The starting design is a 68-residue minibinder against a group-specific protein from unclassified Elusimicrobiota. It lays one strand alongside a target loop and makes further contacts through a second strand, two helices and its own loops.

Target sequence, possibly one domain of the protein: MPKTYVYHAKRPDFAGDRLYPLNTLRGRLPEVYAGAVKKYEGREWLLDAKVPILNALWNDVIHFSLMHPFLICETLSAIGFEHHKYSREWFEVPVADVLAFPSIIYKNTRKNRSSRIFPESDFEPVREERVLELSGMPERNLAYYRECFADKTIPLIWGFAPHVLLKGELDISGYRTVNWMEPEKAGR

Starting binder: MELTEKEAFDLIYKDLDTLKVYFSKEDDGIWYDLHFKHEGQDYVHRSHESSPEFQEFYEDVKLDDFGQ

In silico complex, binder last:
């Protein structure tokens, strides 16, 4: 079977060898946590939100894109957005390594972004074949990007796109990065 | 009401559910109008694409919205 990957955006100021969920940062790097948790003021329901099946909170997991970053960047550009037109690195993580952890696919089949519900039916086991099947741009997400452009608003990148969720900490020291402005190359 | 860039983003993060970010292309690049509500009041803050605070906000929003 060909290798399948998932992707996590690398912040420009990223340091160290590991990716951590937000809630792990509370104990390890309290000052980083204090900064990162600010966006949940007034949204405390998300701090208590559970990922079905995984026995984890929404902030106990690391989130990954199933789409290659170039697909995201290319799609935004093709529609006419320019806010993303700078270099951005993404960690490339084999699905096989994700499978060593408690993990799940969040399909994100919701109809609108205002939903506060994570129904169990919107989650499924991680499998390499299934990640590959879900690695394209969903029609609903493409439509959402187009709606935003018509309204001259900035979309949330993941508005209607699936995630792979990993419960744990991930050592990323052995993984390469890809730049989302560069097409995927065979045999890289 | 006039807010500093930092003050505006501190409030924006408290009320992300109310936020709409509009863009416009101008002579010196892309500007963003961030419309939000805080404590029942409407605010608009303008950020240029080169703003470090806006760039950090964009990173956070991409990684951190409900269901995202």
């Amino acid at each position: 079977m060909p290798k399948t990957y998932v992707y996590h955006a690398k912040r420009p100021d990223f340091a160290g060898d590991r990716l951590y969920p937000l809630n792990t940062l509370r104990g390890r790097l309290p000052e980083v946590y204090a900064g990162a948790v600010k966006k949940y003021e007034g949204r405390e329901w998300l701090l208590d939100a559970k990922v079905p099946i995984l026995n984890a909170l929404w902030n106990d997991v690391i989130h990954f894109s199933l789409m290659h970053p170039f697909l995201i960047c290319e799609t935004l550009s093709a529609i006419g957005f320019e806010h993303h037109k700078y270099s951005r690195e993404w960690f490339e993580v084999p699905v096989a390594d994700v499978l060593a952890f408690p993990s799940i696919i969040y399909k994100n089949t919701r109809k609108n972004r205002s939903s506060r519900i994570f129904p169990e039916s919107d989650f499924e086991p991680v499998r390499e074949e299934r990640v590959l099947e879900l690695s394209g741009m969903p029609e609903r997400n493409l439509a959402y990007y187009r709606e935003c452009f018509a309204d001259k608003t900035i979309p949330l990148i993941w508005g209607f796109a699936p995630h792979v969720l990993l419960k744990g900490e991930l050592d990323i020291s052995g993984y390469r990065t890809v730049n989302w402005m560069e097409p995927e190359k065979a045999g890289r | 009401m006039e807010l500093t860039e930092k003050e505006a983003f501190d409030l924006i993060y408290k009320d992300l559910d109310t936020l709409k970010v509009y863009f416009s292309k101008e002579d010196d690049g892309i500007w963003y109008d961030l419309h939000f509500k805080h404590e029942g009041q409407d605010y608009v803050h303008r950020s240029h694409e080169s703003s470090p605070e806006f760039q950090e906000f964009y990173e956070d929003v991409k990684l951190d919205d409900f269901g995202q």

All structures and binding effects described here are computed, not measured.

On the binder's first strand, V21 and F23 form backbone hydrogen bonds with target I154 and K152, and F23 rests against target F81 and F149. The first helix and the loop after it meet target K39, E41 and R43. Binder Y32 and Y58 contact target H83, while binder E59, D60 and D65 form salt bridges with target R88, R11 and R43, respectively. Each round alters the parent, the best design so far.

## Round 1: positions 13, 16 and 64

The Y13W, L16R and D64N substitutions reduce predicted affinity. In the first helix, tryptophan keeps the tyrosine's contact with target K39, and N64 in the C-terminal tail finds no steady partner. L16 lies against target K39 and R43, whereas arginine loses K39 and brings its positive charge close to R43. Repulsion is a plausible cause, and the starting design remains the parent.

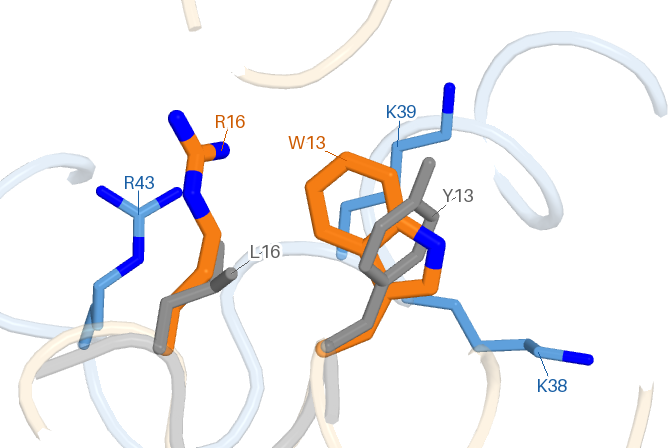
Y13W and L16R beside target K38, K39 and R43, with old side chains gray, new ones orange and target residues blue. Only one of the repeated predictions is pictured each time, with dashes for its possible hydrogen bonds; the text follows the consensus of the predictions, so the two can differ.

## Round 2: positions 16, 59 and 64

With L16I, E59D and D64M, modelled engagement falls below the parent's. I16 retains target R43 but loses K39, while M64 settles against both. D59 keeps the salt bridge to target R88 and adds a hydrogen bond to Y86. However, the pose shifts, binder D65 loses its bridge to target R43, and like charges approach elsewhere. These costs may outweigh the local gains.

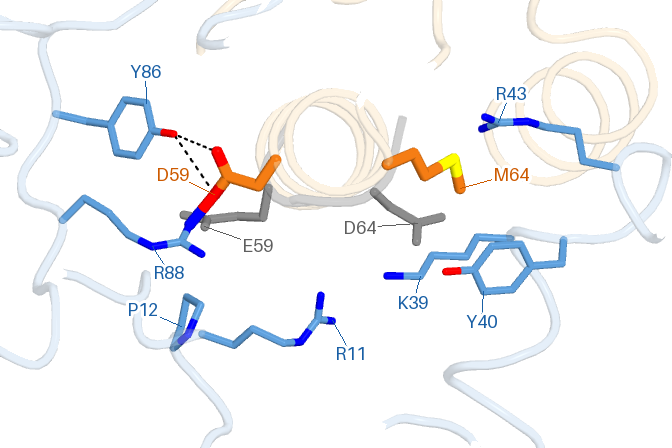
D64M and E59D with target K39, R43, Y86 and R88.

## Round 3: positions 59, 67 and 68

Under E59W, G67F and Q68T, predicted affinity rises. Where glycine only grazes target W58, F67 nestles against L46, W58, R110 and F118. In the second helix, W59 exchanges a salt bridge for packing against target R88 and the stretch from A9 to P12. T68 contacts target R43 and hydrogen-bonds through its backbone to R113.

Burial of the aromatic rings probably helps, although no substitution is tested alone. All three pass into the new parent.

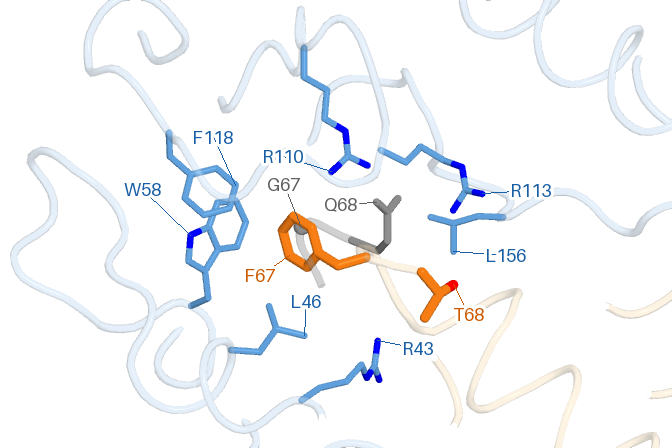
G67F and Q68T with target R43, L46, W58, R110, R113 and F118, the old binder overlaid on the new pose.

## Round 4: positions 66 and 68

Next to the parent, the F66P and T68Q variant is predicted to bind worse. F66 lies against target H63, W158 and H163, and its backbone bonds to R110. Proline keeps the histidines but loses the other two partners, while Q68 makes only glancing contacts. The smaller, more constrained proline may unsettle the tail, since binder D64 also loses its backbone bond to target K39. The parent is unchanged.

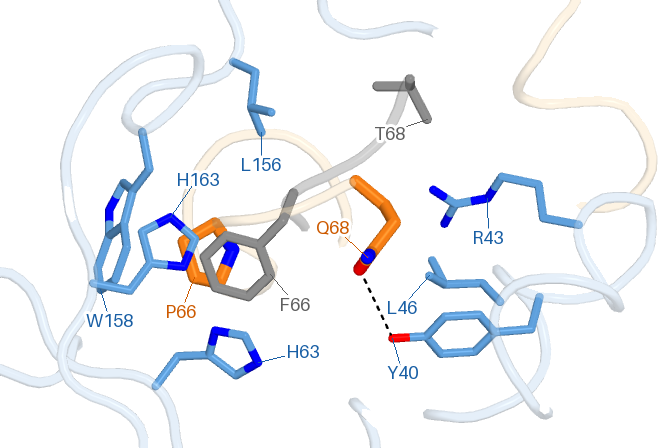
F66P and T68Q near target R43, H63, L156, W158 and H163.

## Round 5: positions 21 and 68

Predicted binding under V21I and T68Q is greatly improved. Isoleucine keeps valine's packing against target I154 and restores a backbone hydrogen bond to it, present at the start but missing in the parent. Q68 retains the backbone bond to target R113 and leans on L156 instead of R43. Elsewhere, binder F23 reaches target I154, and binder K14 gains a backbone bond to target G42.

The slightly larger branched side chain may seat the strand better, though Q68 could also contribute with F66 in place. Both substitutions are carried forward.

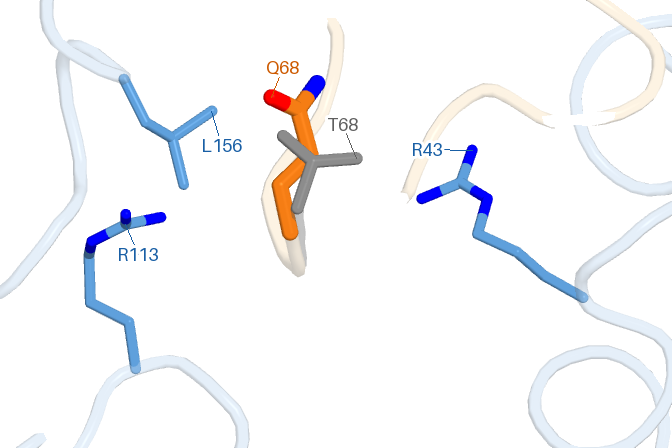
T68Q with target R43, R113 and L156.

## Round 6: positions 23, 25 and 58

Together, F23I, K25E and Y58E sharply weaken the predicted interaction. No reliable pose emerges, so only the parent's contacts offer clues. There, F23 fits among target F81, F149 and K152 to I154, Y58 hydrogen-bonds to target H83, and K25 lies near target E82. Removing two rings and placing an acid near E82 could each be costly. None is retained.

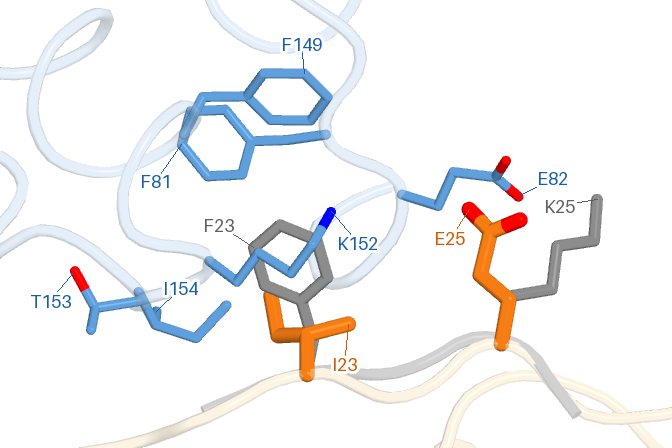
F23I and K25E with target F81, E82, F149 and I154, the variant overlaid on the parent's pose.

## Round 7: positions 64 and 66

The D64Q and F66S substitutions greatly reduce computed affinity and are discarded. Q64 loses the backbone bond to target K39. Serine, small and polar, scarcely reaches target H63 and gives up the ring's contacts with W158 and H163. As with proline, the result suggests that this patch prefers a broad aromatic face.

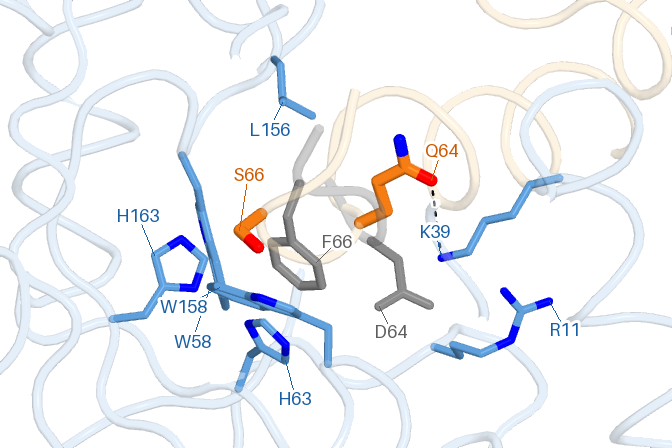
F66S and D64Q with target K39, H63, W158 and H163.

## Round 8: positions 21 and 65

With I21A and D65E, modelled engagement drops far below the parent's. E65 preserves the tail's salt bridges to target K39 and R43 and adds contact with L156. Alanine loses both the packing and the backbone bond to target I154, and binder F23 slips off that residue too. The strand therefore seems the likelier source of the loss.

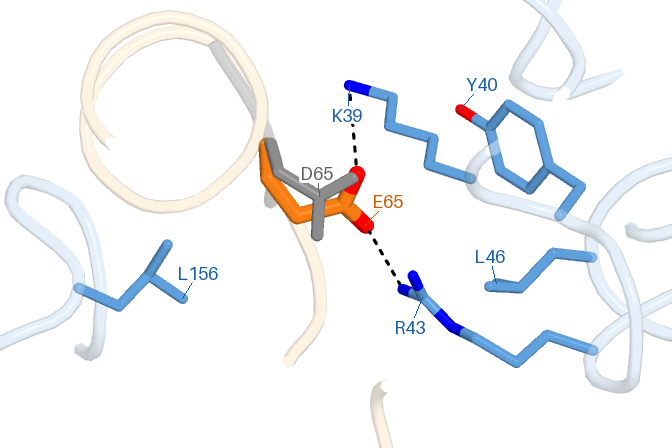
D65E with target K39, R43 and L156.

## Round 9: positions 14 and 68

Under K14R and Q68Y, predicted affinity falls steeply. In the first helix, arginine gains a salt bridge to target E41 but loses the backbone bond to G42. The terminal tyrosine gives up glutamine's hold on target R113 and L156 without finding a firm replacement, and binder F67 loses its backbone bond to target R43. The new charge pair apparently cannot offset these losses, and the parent stands.

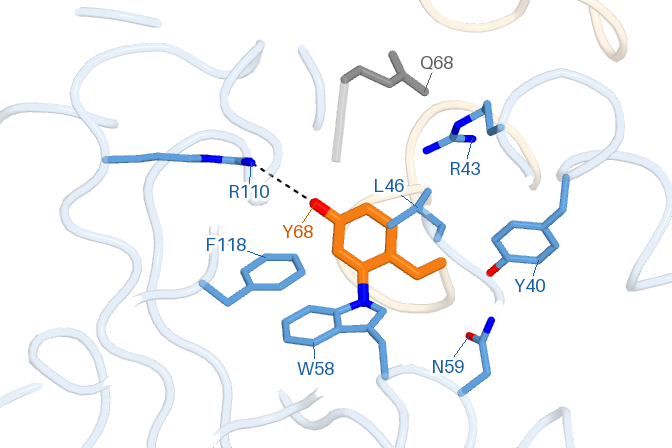
Q68Y with target R43, L46, W58 and R110, the old binder overlaid on the new pose.

## Round 10: positions 21 and 23

Compared with the parent, the I21V and F23Y variant is expected to bind far worse. Valine still touches target I154, but tyrosine keeps only F149 among phenylalanine's partners, and the strand's backbone bonds to target K152 and I154 disappear. The added hydroxyl may fit poorly in this largely nonpolar site, although its effect cannot be separated from the return to valine.

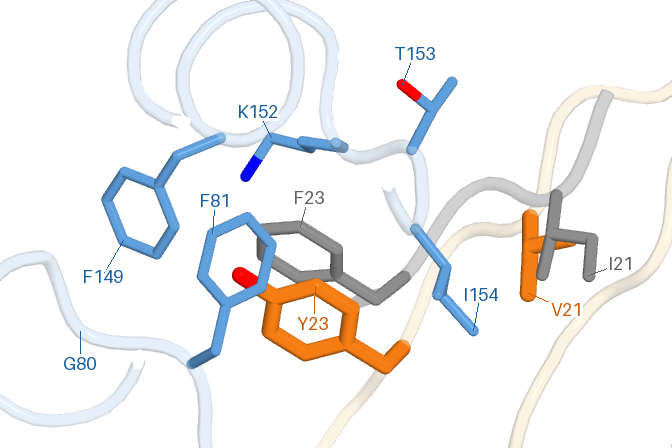
F23Y and I21V with target F81, F149, K152, T153 and I154.

## Round 11: positions 21, 60 and 66

Computed binding under I21L, D60L and F66I is severely impaired. Leucine at 21 still contacts target I154, but its backbone bond moves to K152. L60 forfeits the salt bridges to target R11 and K39, and I66 leaves the target's aromatic patch for K39. Hydrophobic character alone seems a poor replacement for matching shape and charge, and the parent is kept.

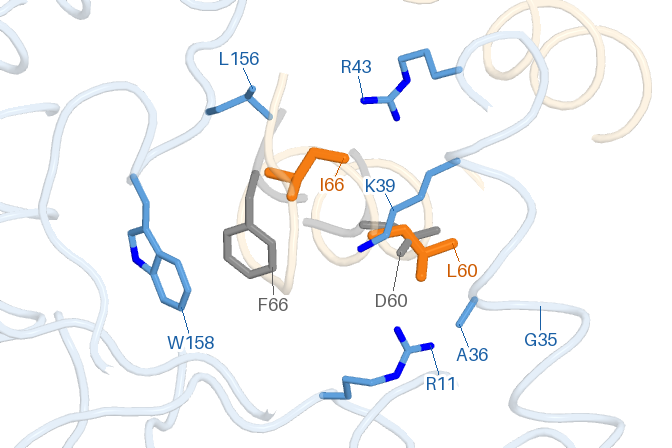
F66I and D60L with target R11, A36, K39 and W158.

## Round 12: positions 58 and 60

Y58D and D60E, both in the second helix, greatly weaken the modelled interaction. Position 58 lets go of target H83 and I154, and position 60 of target R11 and K39. Both new acids pair with target R88 instead, and the pose shifts. Bridges to that one arginine appear unable to replace the ring and the original charge pairs, and neither substitution is kept.

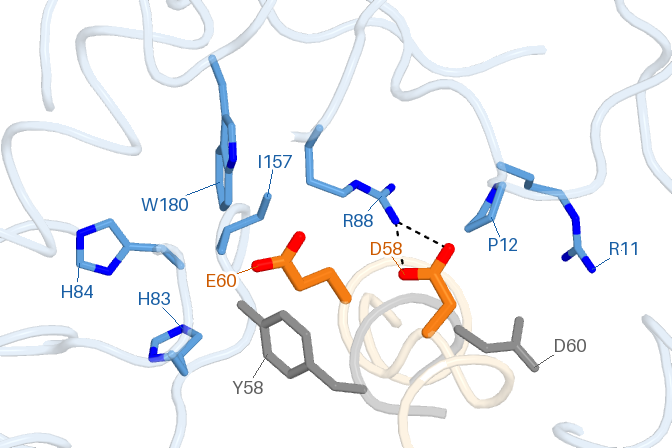
Y58D and D60E with target R11, H83 and R88.

## Round 13: positions 59, 62 and 67

The W59E, K62F and F67G substitutions lower predicted affinity by a wide margin. E59 regains its salt bridge to target R88. F62 keeps the backbone bond to target I157 and adds packing along I154, P155 and L156. Glycine, however, vacates the site formed by target L46, W58, R110 and F118 and makes the tail more flexible, probably the main cost. The parent remains.

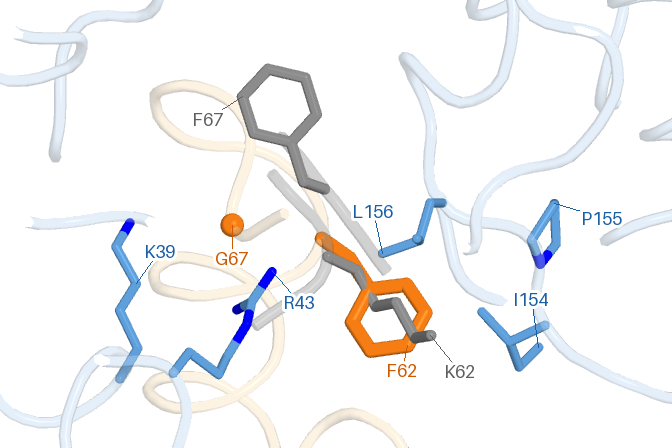
F67G and K62F with target R43, I154, P155 and L156, the old binder overlaid on the new pose.

## Round 14: positions 59 and 62

Beside the parent, the W59E and K62Y variant is predicted to bind less well. E59 bonds to target Y86 and R88 in place of tryptophan's packing against R88. Y62 lies along target I154 to L156 but loses the backbone bond to I157, while binder D60 and D64 lose bonds to target K39. The decline is smaller than in the previous round, consistent with a benefit from keeping F67, though position 62 also differs.

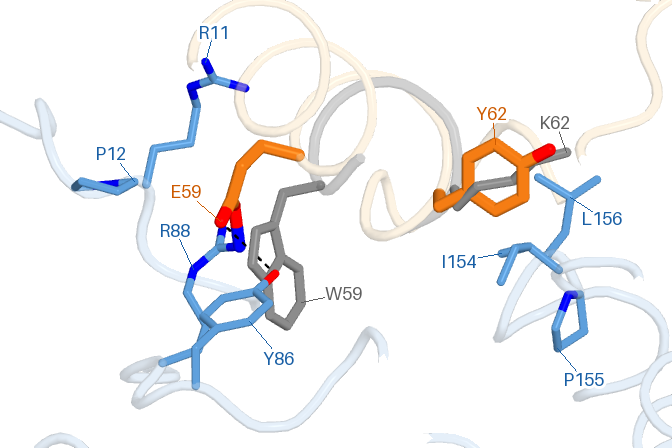
W59E and K62Y with target Y86, R88, I154, P155 and L156.

## Round 15: positions 14 and 67

Under K14N and F67Q, computed affinity drops sharply. Asparagine loses the packing against target E41 and the backbone bond to G42. Glutamine abandons the phenylalanine's site and hydrogen-bonds to target H8 and A9. These polar contacts appear to be a poor exchange for a buried ring, though N14 may share responsibility. Both substitutions are dropped.

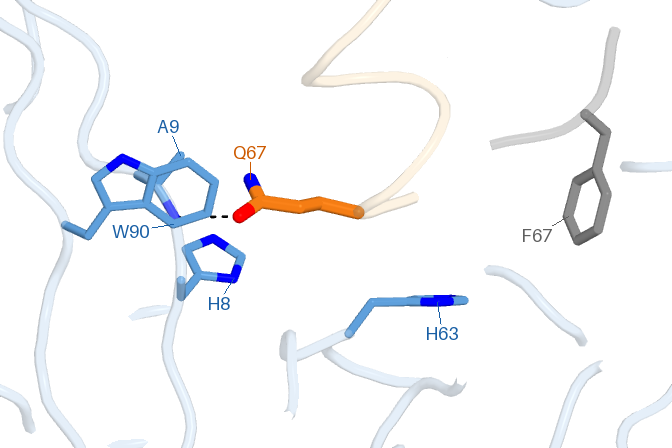
F67Q with target H8, A9, H63 and W90, the old binder overlaid on the new pose.

## The resulting design

The best design is the parent established in round 5, which has a confidently modelled interface and is predicted to bind far better than the start. It carries V21I, E59W and G67F, with position 68 back at glutamine.

Final binder: MELTEKEAFDLIYKDLDTLKIYFSKEDDGIWYDLHFKHEGQDYVHRSHESSPEFQEFYWDVKLDDFFQ

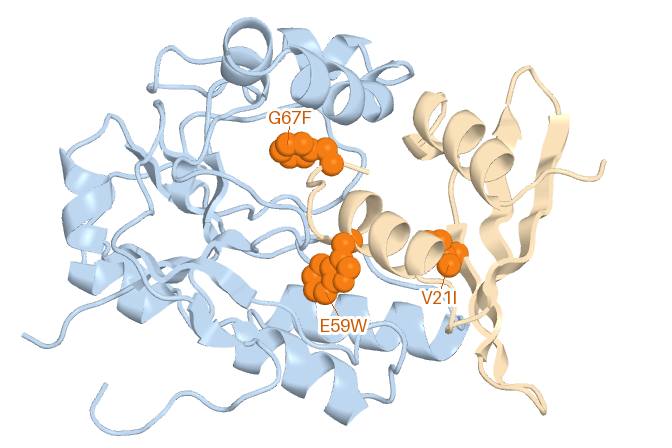
The final complex, with the target pale blue, the binder pale orange and side chains that differ from the start as orange spheres.

## What the target favors

The predictions favor a binder anchored by both its first strand and its tail, although every preference is inferred from grouped substitutions. On the strand, they favor isoleucine at 21 and phenylalanine at 23, with backbone bonds to target I154 and K152. In the tail, they favor phenylalanine at 66 against target H63, W158 and H163, another at 67 against target L46, W58, R110 and F118, and glutamine at 68.

Around these anchors, the preferred binder has tyrosine at 58 for target H83, tryptophan at 59 against target R88, and aspartates at 60 and 65 facing target R11, K39 and R43. It keeps lysines at 14 and 62, whose backbones bond to the target, and leucine at 16.

The predictions disfavor a positive charge at 16 beside target R43, a smaller or differently branched side chain at 21, tyrosine at 23 or 68, and the loss of an interface ring, even in exchange for a new salt bridge or hydrogen bond.